Researcher: The target is the DNA binding domain-containing protein of a Kordiimonadaceae methylated-DNA-[protein]-cysteine S-methyltransferase: MRVRPDVADRIYALVRHVQFGEVASYGMIASLLPGVTARMVGTAMSGAPQDVPWQRIINSGGKISDRDGADRQRLRLEEEGVSFSPSGRISWKQHGWAGPSDDWLASVGLEIPEYLAITQAWPGRR

The starting nanobody, numbered sequentially, is: QVQLQESGGGLVQAGGSLRLSCAASGTTSRYRISGWYRQAPGKQREWVAGILSSGSTSYADFVKGRFTISRDNAKNTVFLQMNSLKPEDTAVYYCNRFNPNEALEDSPWGKGTQVTVSS

Backbone model:
Amino acid sequence: MRVRPDVADRIYALVRHVQFGEVASYGMIASLLPGVTARMVGTAMSGAPQDVPWQRIINSGGKISDRDGADRQRLRLEEEGVSFSPSGRISWKQHGWAGPSDDWLASVGLEIPEYLAITQAWPGRR
Amino acid sequence: QVQLQESGGGLVQAGGSLRLSCAASGTTSRYRISGWYRQAPGKQREWVAGILSSGSTSYADFVKGRFTISRDNAKNTVFLQMNSLKPEDTAVYYCNRFNPNEALEDSPWGKGTQVTVSS
Repeated sequence: MRVRPDVADRIYALVRHVQFGEVASYGMIASLLPGVTARMVGTAMSGAPQDVPWQRIINSGGKISDRDGADRQRLRLEEEGVSFSPSGRISWKQHGWAGPSDDWLASVGLEIPEYLAITQAWPGRR
Repeated sequence: QVQLQESGGGLVQAGGSLRLSCAASGTTSRYRISGWYRQAPGKQREWVAGILSSGSTSYADFVKGRFTISRDNAKNTVFLQMNSLKPEDTAVYYCNRFNPNEALEDSPWGKGTQVTVSS
């Protein structure tokens, strides 16, 4: 399955907001993009341009999925200061993405109560 | 530990104005969003207005054009200017500060200030 280029570009633009040492889930990214699923985000990451920090996107359980490149992804995150438990999970409290910039939120017209409702469903928020 | 205190409520006639204040004690730099909410008797608390750390503002449809949210970072205070008040605006008004990286239950809320608009 392929993600349409215009959709992939929106996913990449948002993923660029995940900062050094931060981690987001596929679902977190999808939750901010109407019509985008976590599966689509995952597909886009496999083809991501070099400037997109794909290594910072993991599953909602706080783990890197088993796949080719999983060890490389973990190494890159560890180089950024991300710690993994013995079970292979990160702490969402310690490393969870703070969300996109205020300018990004304004640019897509996301109202504050909508944004709050979305982020409260993110891993580690309940 | 941040504590919030609302002030500026009171009794006002329809068409009148009030200015609410929300003063914070403690460091608030980690909160990206400040908000005003209200709750009328028998109703659920509803969002009224918000201001992002960038200064960008947003308003519920029922207050657009009448209410203005602003802040004074030096005083660590957020304001709600309420103009053209209607009886339907009668409620307890609450402020909060929110960080998307934290659980909503950990967000500081004020104790509220009563606004009563008579016809």

Where does it sit?

Modeller: Against target helices bearing Asp102, Ile112, Leu116 and Gln120, and loops bearing Ala98 and Arg125. Every structure and binding effect here is computed, not measured. Edited residues are the binder's, and their partners the target's.

Researcher: The first mutant combines p.Arg32Phe and p.Ile33Met in CDR1 with p.Leu52Tyr and p.Ser53His in CDR2. Arg32 and Ser53 bond to Asp102, while Ile33 and Leu52 meet Ile112. Does binding rise, fall or hold?

Modeller: It is predicted to fall sharply, with no reliable pose. Losing Arg32's salt bridge is one plausible cause.

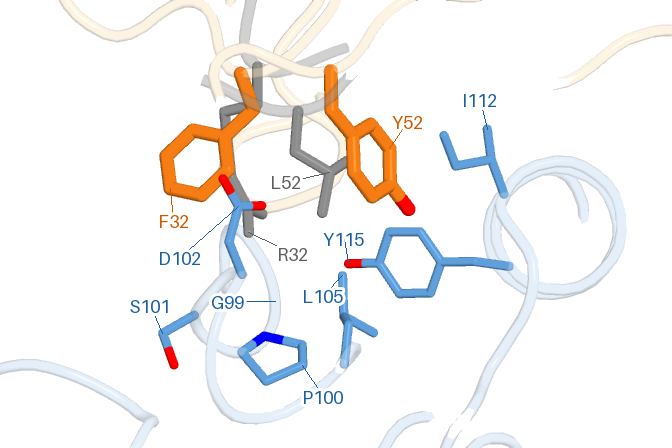
Edits p.Leu52Tyr and p.Arg32Phe near target Asp102 and Ile112, with old side chains gray, new ones orange and target residues blue. The close-ups each come from a single predicted structure, whose polar contacts are dashed; the description keeps to bonds found in a majority of the models.

Researcher: How does p.Ser54Met with p.Ser58His, p.Asn101Tyr and p.Ala103His compare? Ser54 hydrogen-bonds to Asp102, Ser58 to Glu111, and CDR3's Asn101 to Ala98 and Arg125, which Ala103 grazes.

Modeller: It probably underperforms the start. Its placement is uncertain, but bulkier side chains may disrupt those bonds.

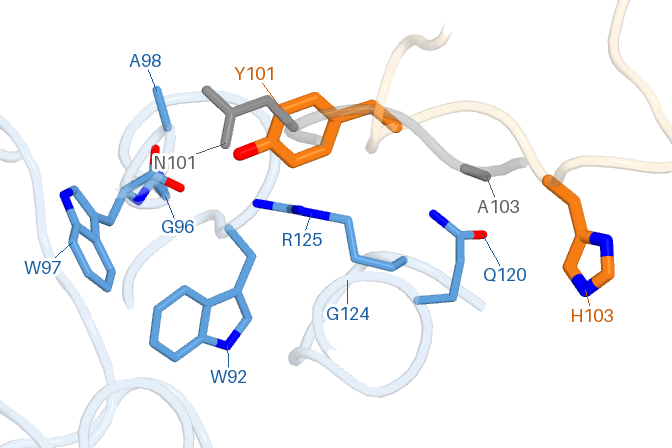
Edits p.Asn101Tyr and p.Ala103His, overlaid on the earlier pose, near target Ala98 and Arg125.

Researcher: CDR3's Phe98 rests against Leu116 and Gln120. Could p.Phe98Ile tighten the hold?

Modeller: Yes, the predicted hold is much tighter, making this the current lead. Isoleucine keeps only Leu116, which binder Pro100 now also reaches. A compact branched side chain may let the loop settle better.

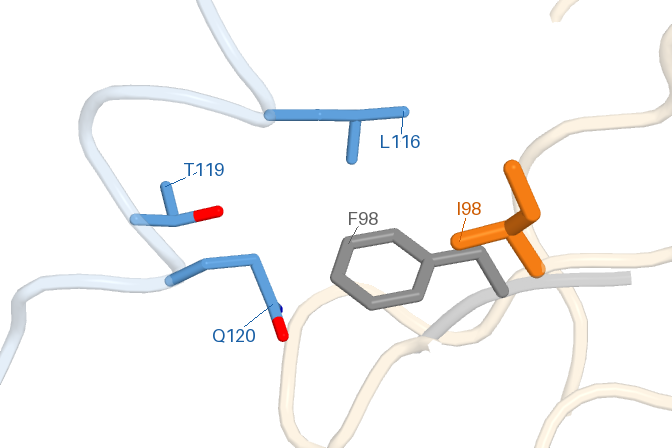
Edit p.Phe98Ile beside target Leu116 and Gln120.

Researcher: Is p.Ser54His with p.Ser58Thr bad news? Ser54 sits against Asp102, and Ser58 now just brushes Glu111 and Ile112.

Modeller: Yes, very bad in the predictions. His54 retains the backbone bond to Asp102. Binder Asp61 nears target Glu111, suggesting repulsion, though the contacts explain little.

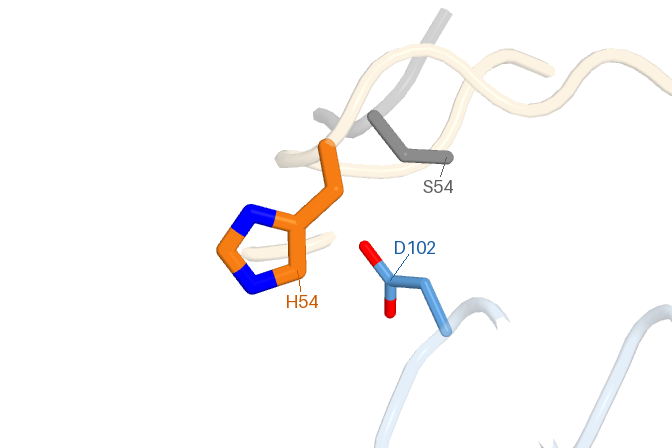
Edit p.Ser54His beside target Asp102.

Researcher: Is p.Ser53Asn with p.Asn101Arg worse than the current lead? Ser53 skims Asp102, while Asn101 meets Ala98 and Arg125.

Modeller: No, it is computed to be equivalent and is not kept. Asn53 remains marginal. Arg101 trades a bond to Arg125 for one to Gly96's backbone, perhaps an even exchange.

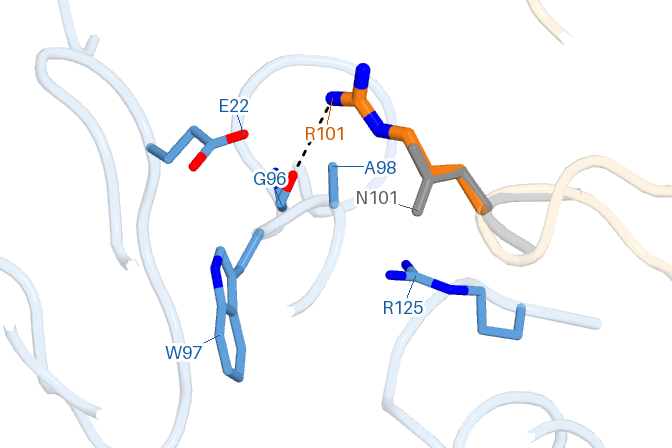
Edit p.Asn101Arg near target Gly96, Ala98 and Arg125.

Researcher: What do p.Ser56Ile, p.Asn99Ala, p.Asn101Arg and p.Glu105Asp together do to binding? Of the old residues, only Asn101 has steady partners, Ala98 and Arg125.

Modeller: They raise predicted binding, and all carry forward. Ile56 leans on Asp102, Asp105 hydrogen-bonds to Gln120, and Ala99 stays out of contact. Arg101 bonds to Gly96 and now forms a salt bridge with Glu22. These additions plausibly help, but share the credit.

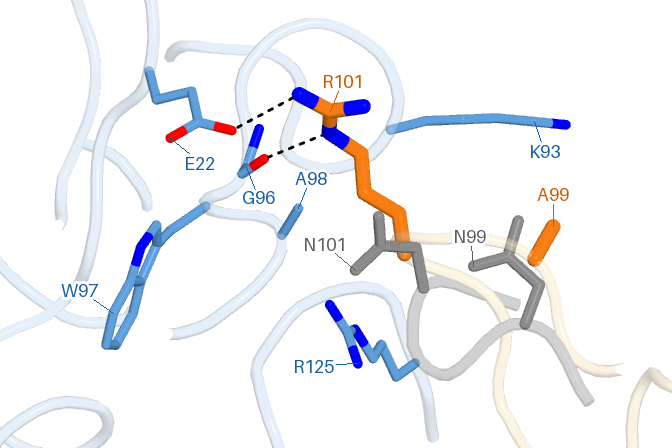
Edits p.Asn101Arg and p.Asn99Ala, with target Glu22, Gly96 and Ala98.

Researcher: Ile56 touches Asp102, and Ile98 touches Leu116. How does p.Ile56Glu with p.Ile98Met compare?

Modeller: It probably underperforms the current lead. Met98 keeps Leu116, but Glu56 approaches Asp103, likely repelling it, and binder Asp105 loses Gln120.

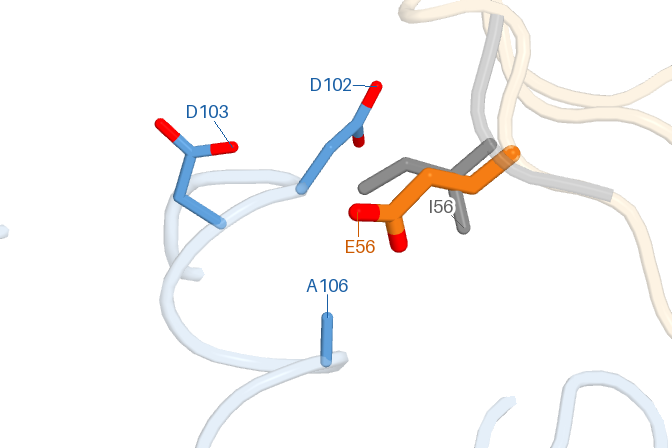
Edit p.Ile56Glu near target Asp102 and Asp103.

Researcher: Ser58 hydrogen-bonds to Glu111, and Asp105 to Gln120. Could p.Ser58Pro with p.Asp105Ala grip more tightly?

Modeller: No, the modelled hold stays similar, so the current lead stands. Pro58 lies against Ile112 and Ala105 bonds to Gln120 through its backbone, suggesting neither original side chain is essential.

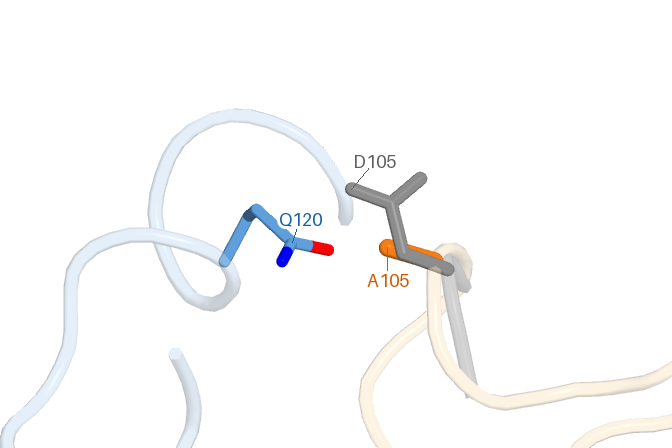
Edit p.Asp105Ala beside target Gln120.

Researcher: Are p.Gly50Asp, p.Ser53Tyr, p.Ile56Gly and p.Leu104Phe together bad news? Gly50 grazes Ile112, Ser53 and Ile56 contact Asp102, and Leu104's backbone bonds to Gln120.

Modeller: Yes, the predicted loss is large. Phe104 keeps that bond, but Tyr53 and Gly56 leave Asp102. Asp50 presses a charge against hydrophobic Ile112, probably unfavorably, and binder Trp47 loses that partner.

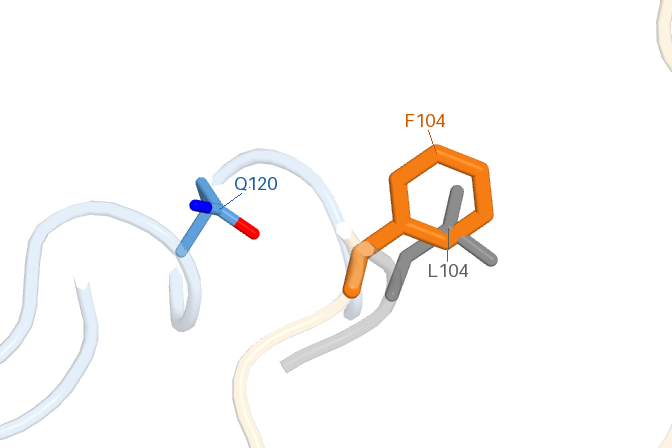
Edit p.Leu104Phe beside target Gln120.

Researcher: Binder Glu102, in CDR3, hardly reaches Arg125. Is p.Glu102Leu worse?

Modeller: Yes, it is predicted to be much worse. Leucine is equally peripheral, but binder Arg101 loses Glu22 and binder Ile33 loses Ile112. Glutamate may support the loop's shape indirectly.

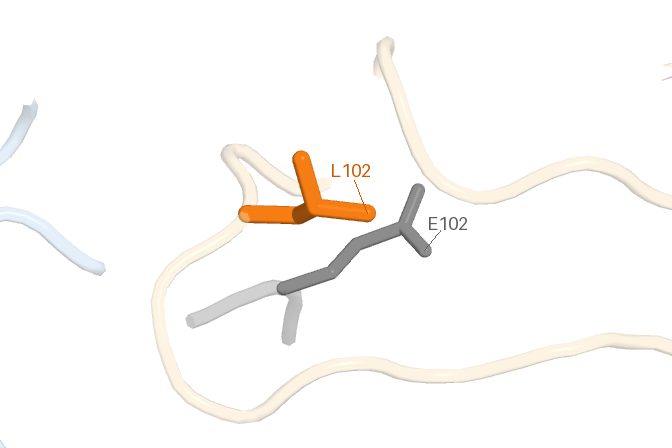
Edit p.Glu102Leu, with no target residue close enough to draw.

Researcher: Leu52 lies against Asp102 and Ile112, and Asp105 against Gln120. Which way does p.Leu52Lys with p.Asp105Thr move binding?

Modeller: Steeply down in the predictions, with no dependable pose. Since position 105 tolerates alanine, a charge beside Ile112 is the likelier cause.

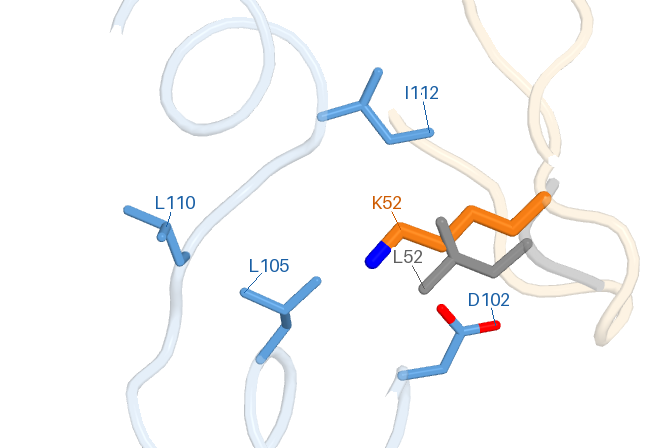
Edit p.Leu52Lys near target Asp102 and Ile112.

Researcher: How do p.Ser54Asn, p.Ile98Gln, p.Arg101Lys and p.Asp105Leu fare together? The old partners include Asp102, Leu116, Glu22 and Gln120, respectively.

Modeller: This mutant probably falls far behind the current lead. With docking uncertain, a polar group facing Leu116 is just one suspect.

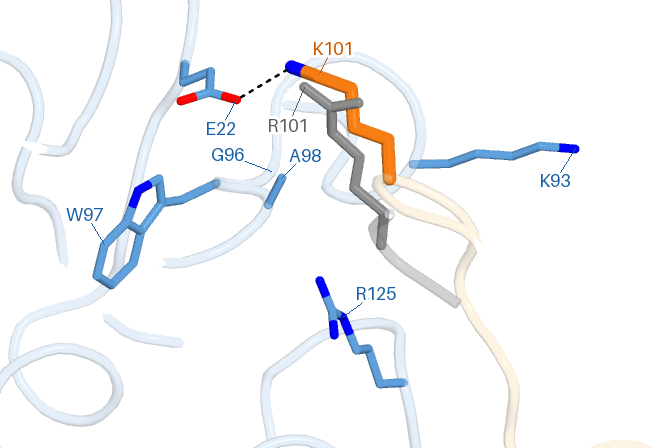
Edit p.Arg101Lys near target Glu22, Gly96 and Ala98.

Researcher: Arg101 engages Glu22, Gly96 and Ala98. Could p.Arg101Gln alone tighten the hold?

Modeller: No, a looser hold is expected. Glutamine keeps Ala98 and bonds to Arg125 through its backbone, but loses Glu22 and Gly96. Arginine's charge and reach appear to matter here.

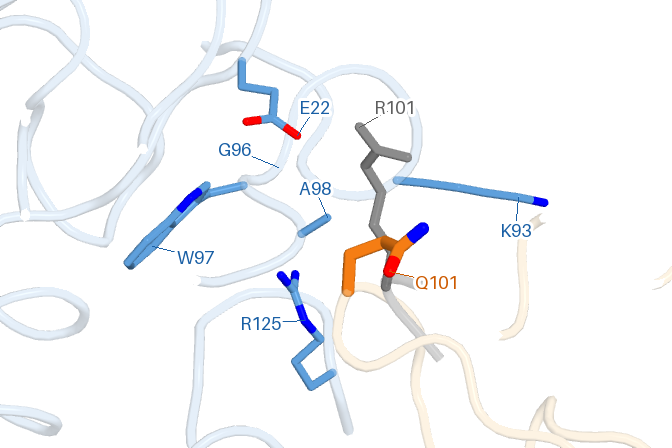
Edit p.Arg101Gln near target Glu22, Ala98 and Arg125.

Researcher: Ser58 contacts Glu111 and Ile112, and Ala103 contacts Arg125. Is p.Ser58His with p.Ala103Glu bad news?

Modeller: Yes, predicted binding drops heavily and no clear pose emerges, although glutamate could in principle pair with Arg125. Either larger side chain might crowd the interface.

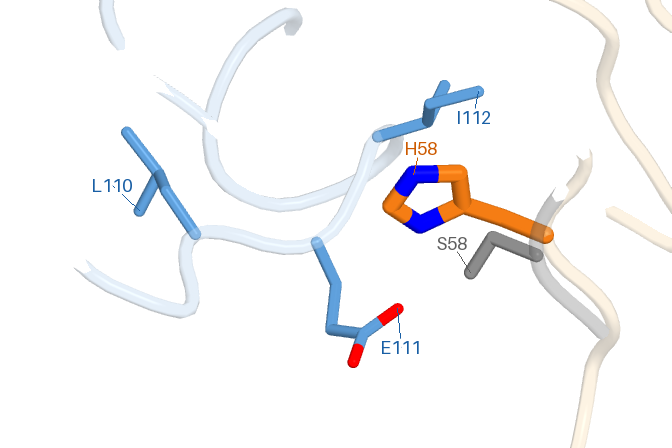
Edit p.Ser58His near target Glu111 and Ile112.

Researcher: Is p.Ser58His with p.Arg101Tyr, p.Glu102Tyr and p.Leu104Ser worse? Ser58 bonds to Glu111, Arg101 to Glu22 and Leu104 to Gln120, while Glu102 skims Arg125.

Modeller: Yes, far worse in the model, and the pose moves. His58 reaches Pro113 and Tyr101 meets Trp92, Trp97 and Trp122, while Tyr102 and Ser104 lack steady partners. Arg101's salt bridge and binder Arg32's both disappear, probably outweighing the new packing.

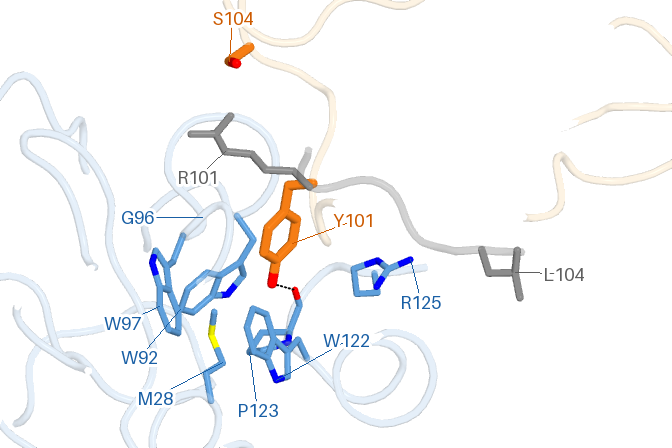
Edits p.Arg101Tyr and p.Leu104Ser, with target Trp92, Trp97 and Trp122.

Researcher: CDR1's Arg30 has no steady partner, and Ala103 rests on Arg125. Does p.Arg30Asp with p.Ala103Ser raise, lower or preserve binding?

Modeller: It raises predicted binding and becomes the current lead. Ser103 touches Gln120 and hydrogen-bonds to Arg125's backbone, though binder Ser58 loses its contacts. A small hydroxyl seems to fit, but Asp30, without touching the target, may also contribute.

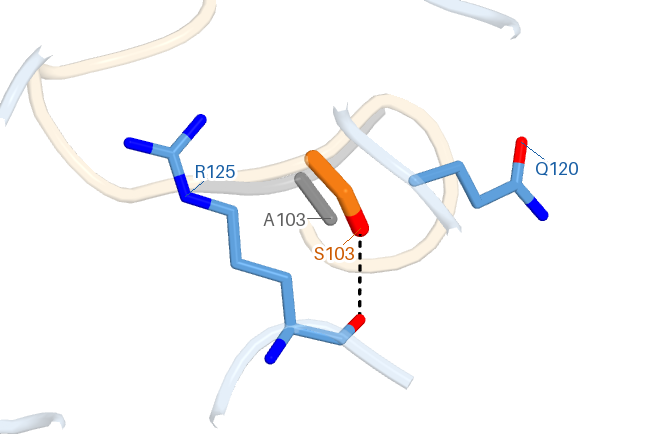
Edit p.Ala103Ser beside target Gln120 and Arg125.

Researcher: Leu52 meets Asp102 and Ile112, and Leu104 now only brushes Gln120. How does p.Leu52Tyr with p.Leu104Val compare?

Modeller: It probably matches the current lead and is not kept. Tyr52 adds target Leu105 and Val104 stays marginal, while binder Ser53 loses its Asp102 bond. The changes may cancel, and position 52 apparently has room for a ring.

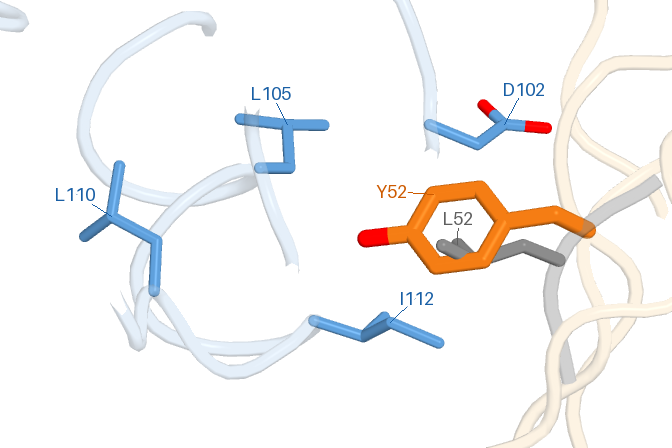
Edit p.Leu52Tyr near target Asp102, Leu105 and Ile112.

Researcher: Which design is best overall?

Modeller: The one carrying p.Arg30Asp, p.Ser56Ile, p.Phe98Ile, p.Asn99Ala, p.Asn101Arg, p.Ala103Ser and p.Glu105Asp. It is predicted to bind far better than the start, with a confidently modelled interface: QVQLQESGGGLVQAGGSLRLSCAASGTTSDYRISGWYRQAPGKQREWVAGILSSGITSYADFVKGRFTISRDNAKNTVFLQMNSLKPEDTAVYYCNRIAPRESLDDSPWGKGTQVTVSS

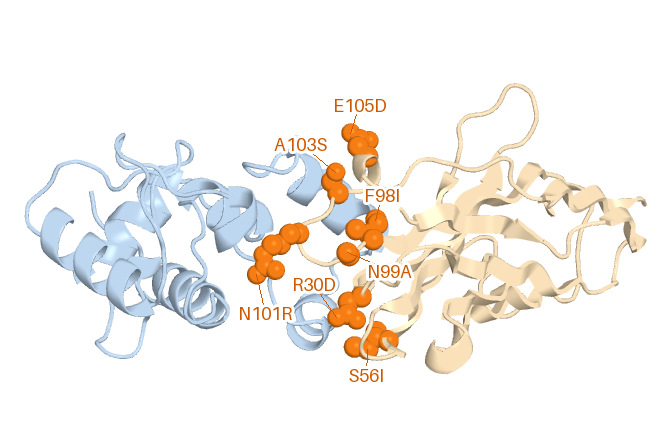
The final complex, with target pale blue, binder pale orange and changed side chains as orange spheres.

Researcher: What does this target want from a binder?

Modeller: The predictions favor a hydrophobic center with polar edges. Binder Ile33, Trp47, Leu52 and Ile98 cover the patch around target Ile112 and Leu116, with isoleucine clearly preferred to phenylalanine at 98. Target Asp102 takes a salt bridge from binder Arg32, hydrogen bonds from Ser53 and Ser54, and packing from Ile56. In CDR3, they favor arginine at 101 for target Glu22, a small polar residue at 103 for target Arg125, and keeping Glu102 despite its scant contact.

Avoid leucine at binder position 102 and glutamine at 101. On weaker evidence from combined edits, avoid charges at 50 and 52, an acid at 56, larger residues at 54 and histidine at 58.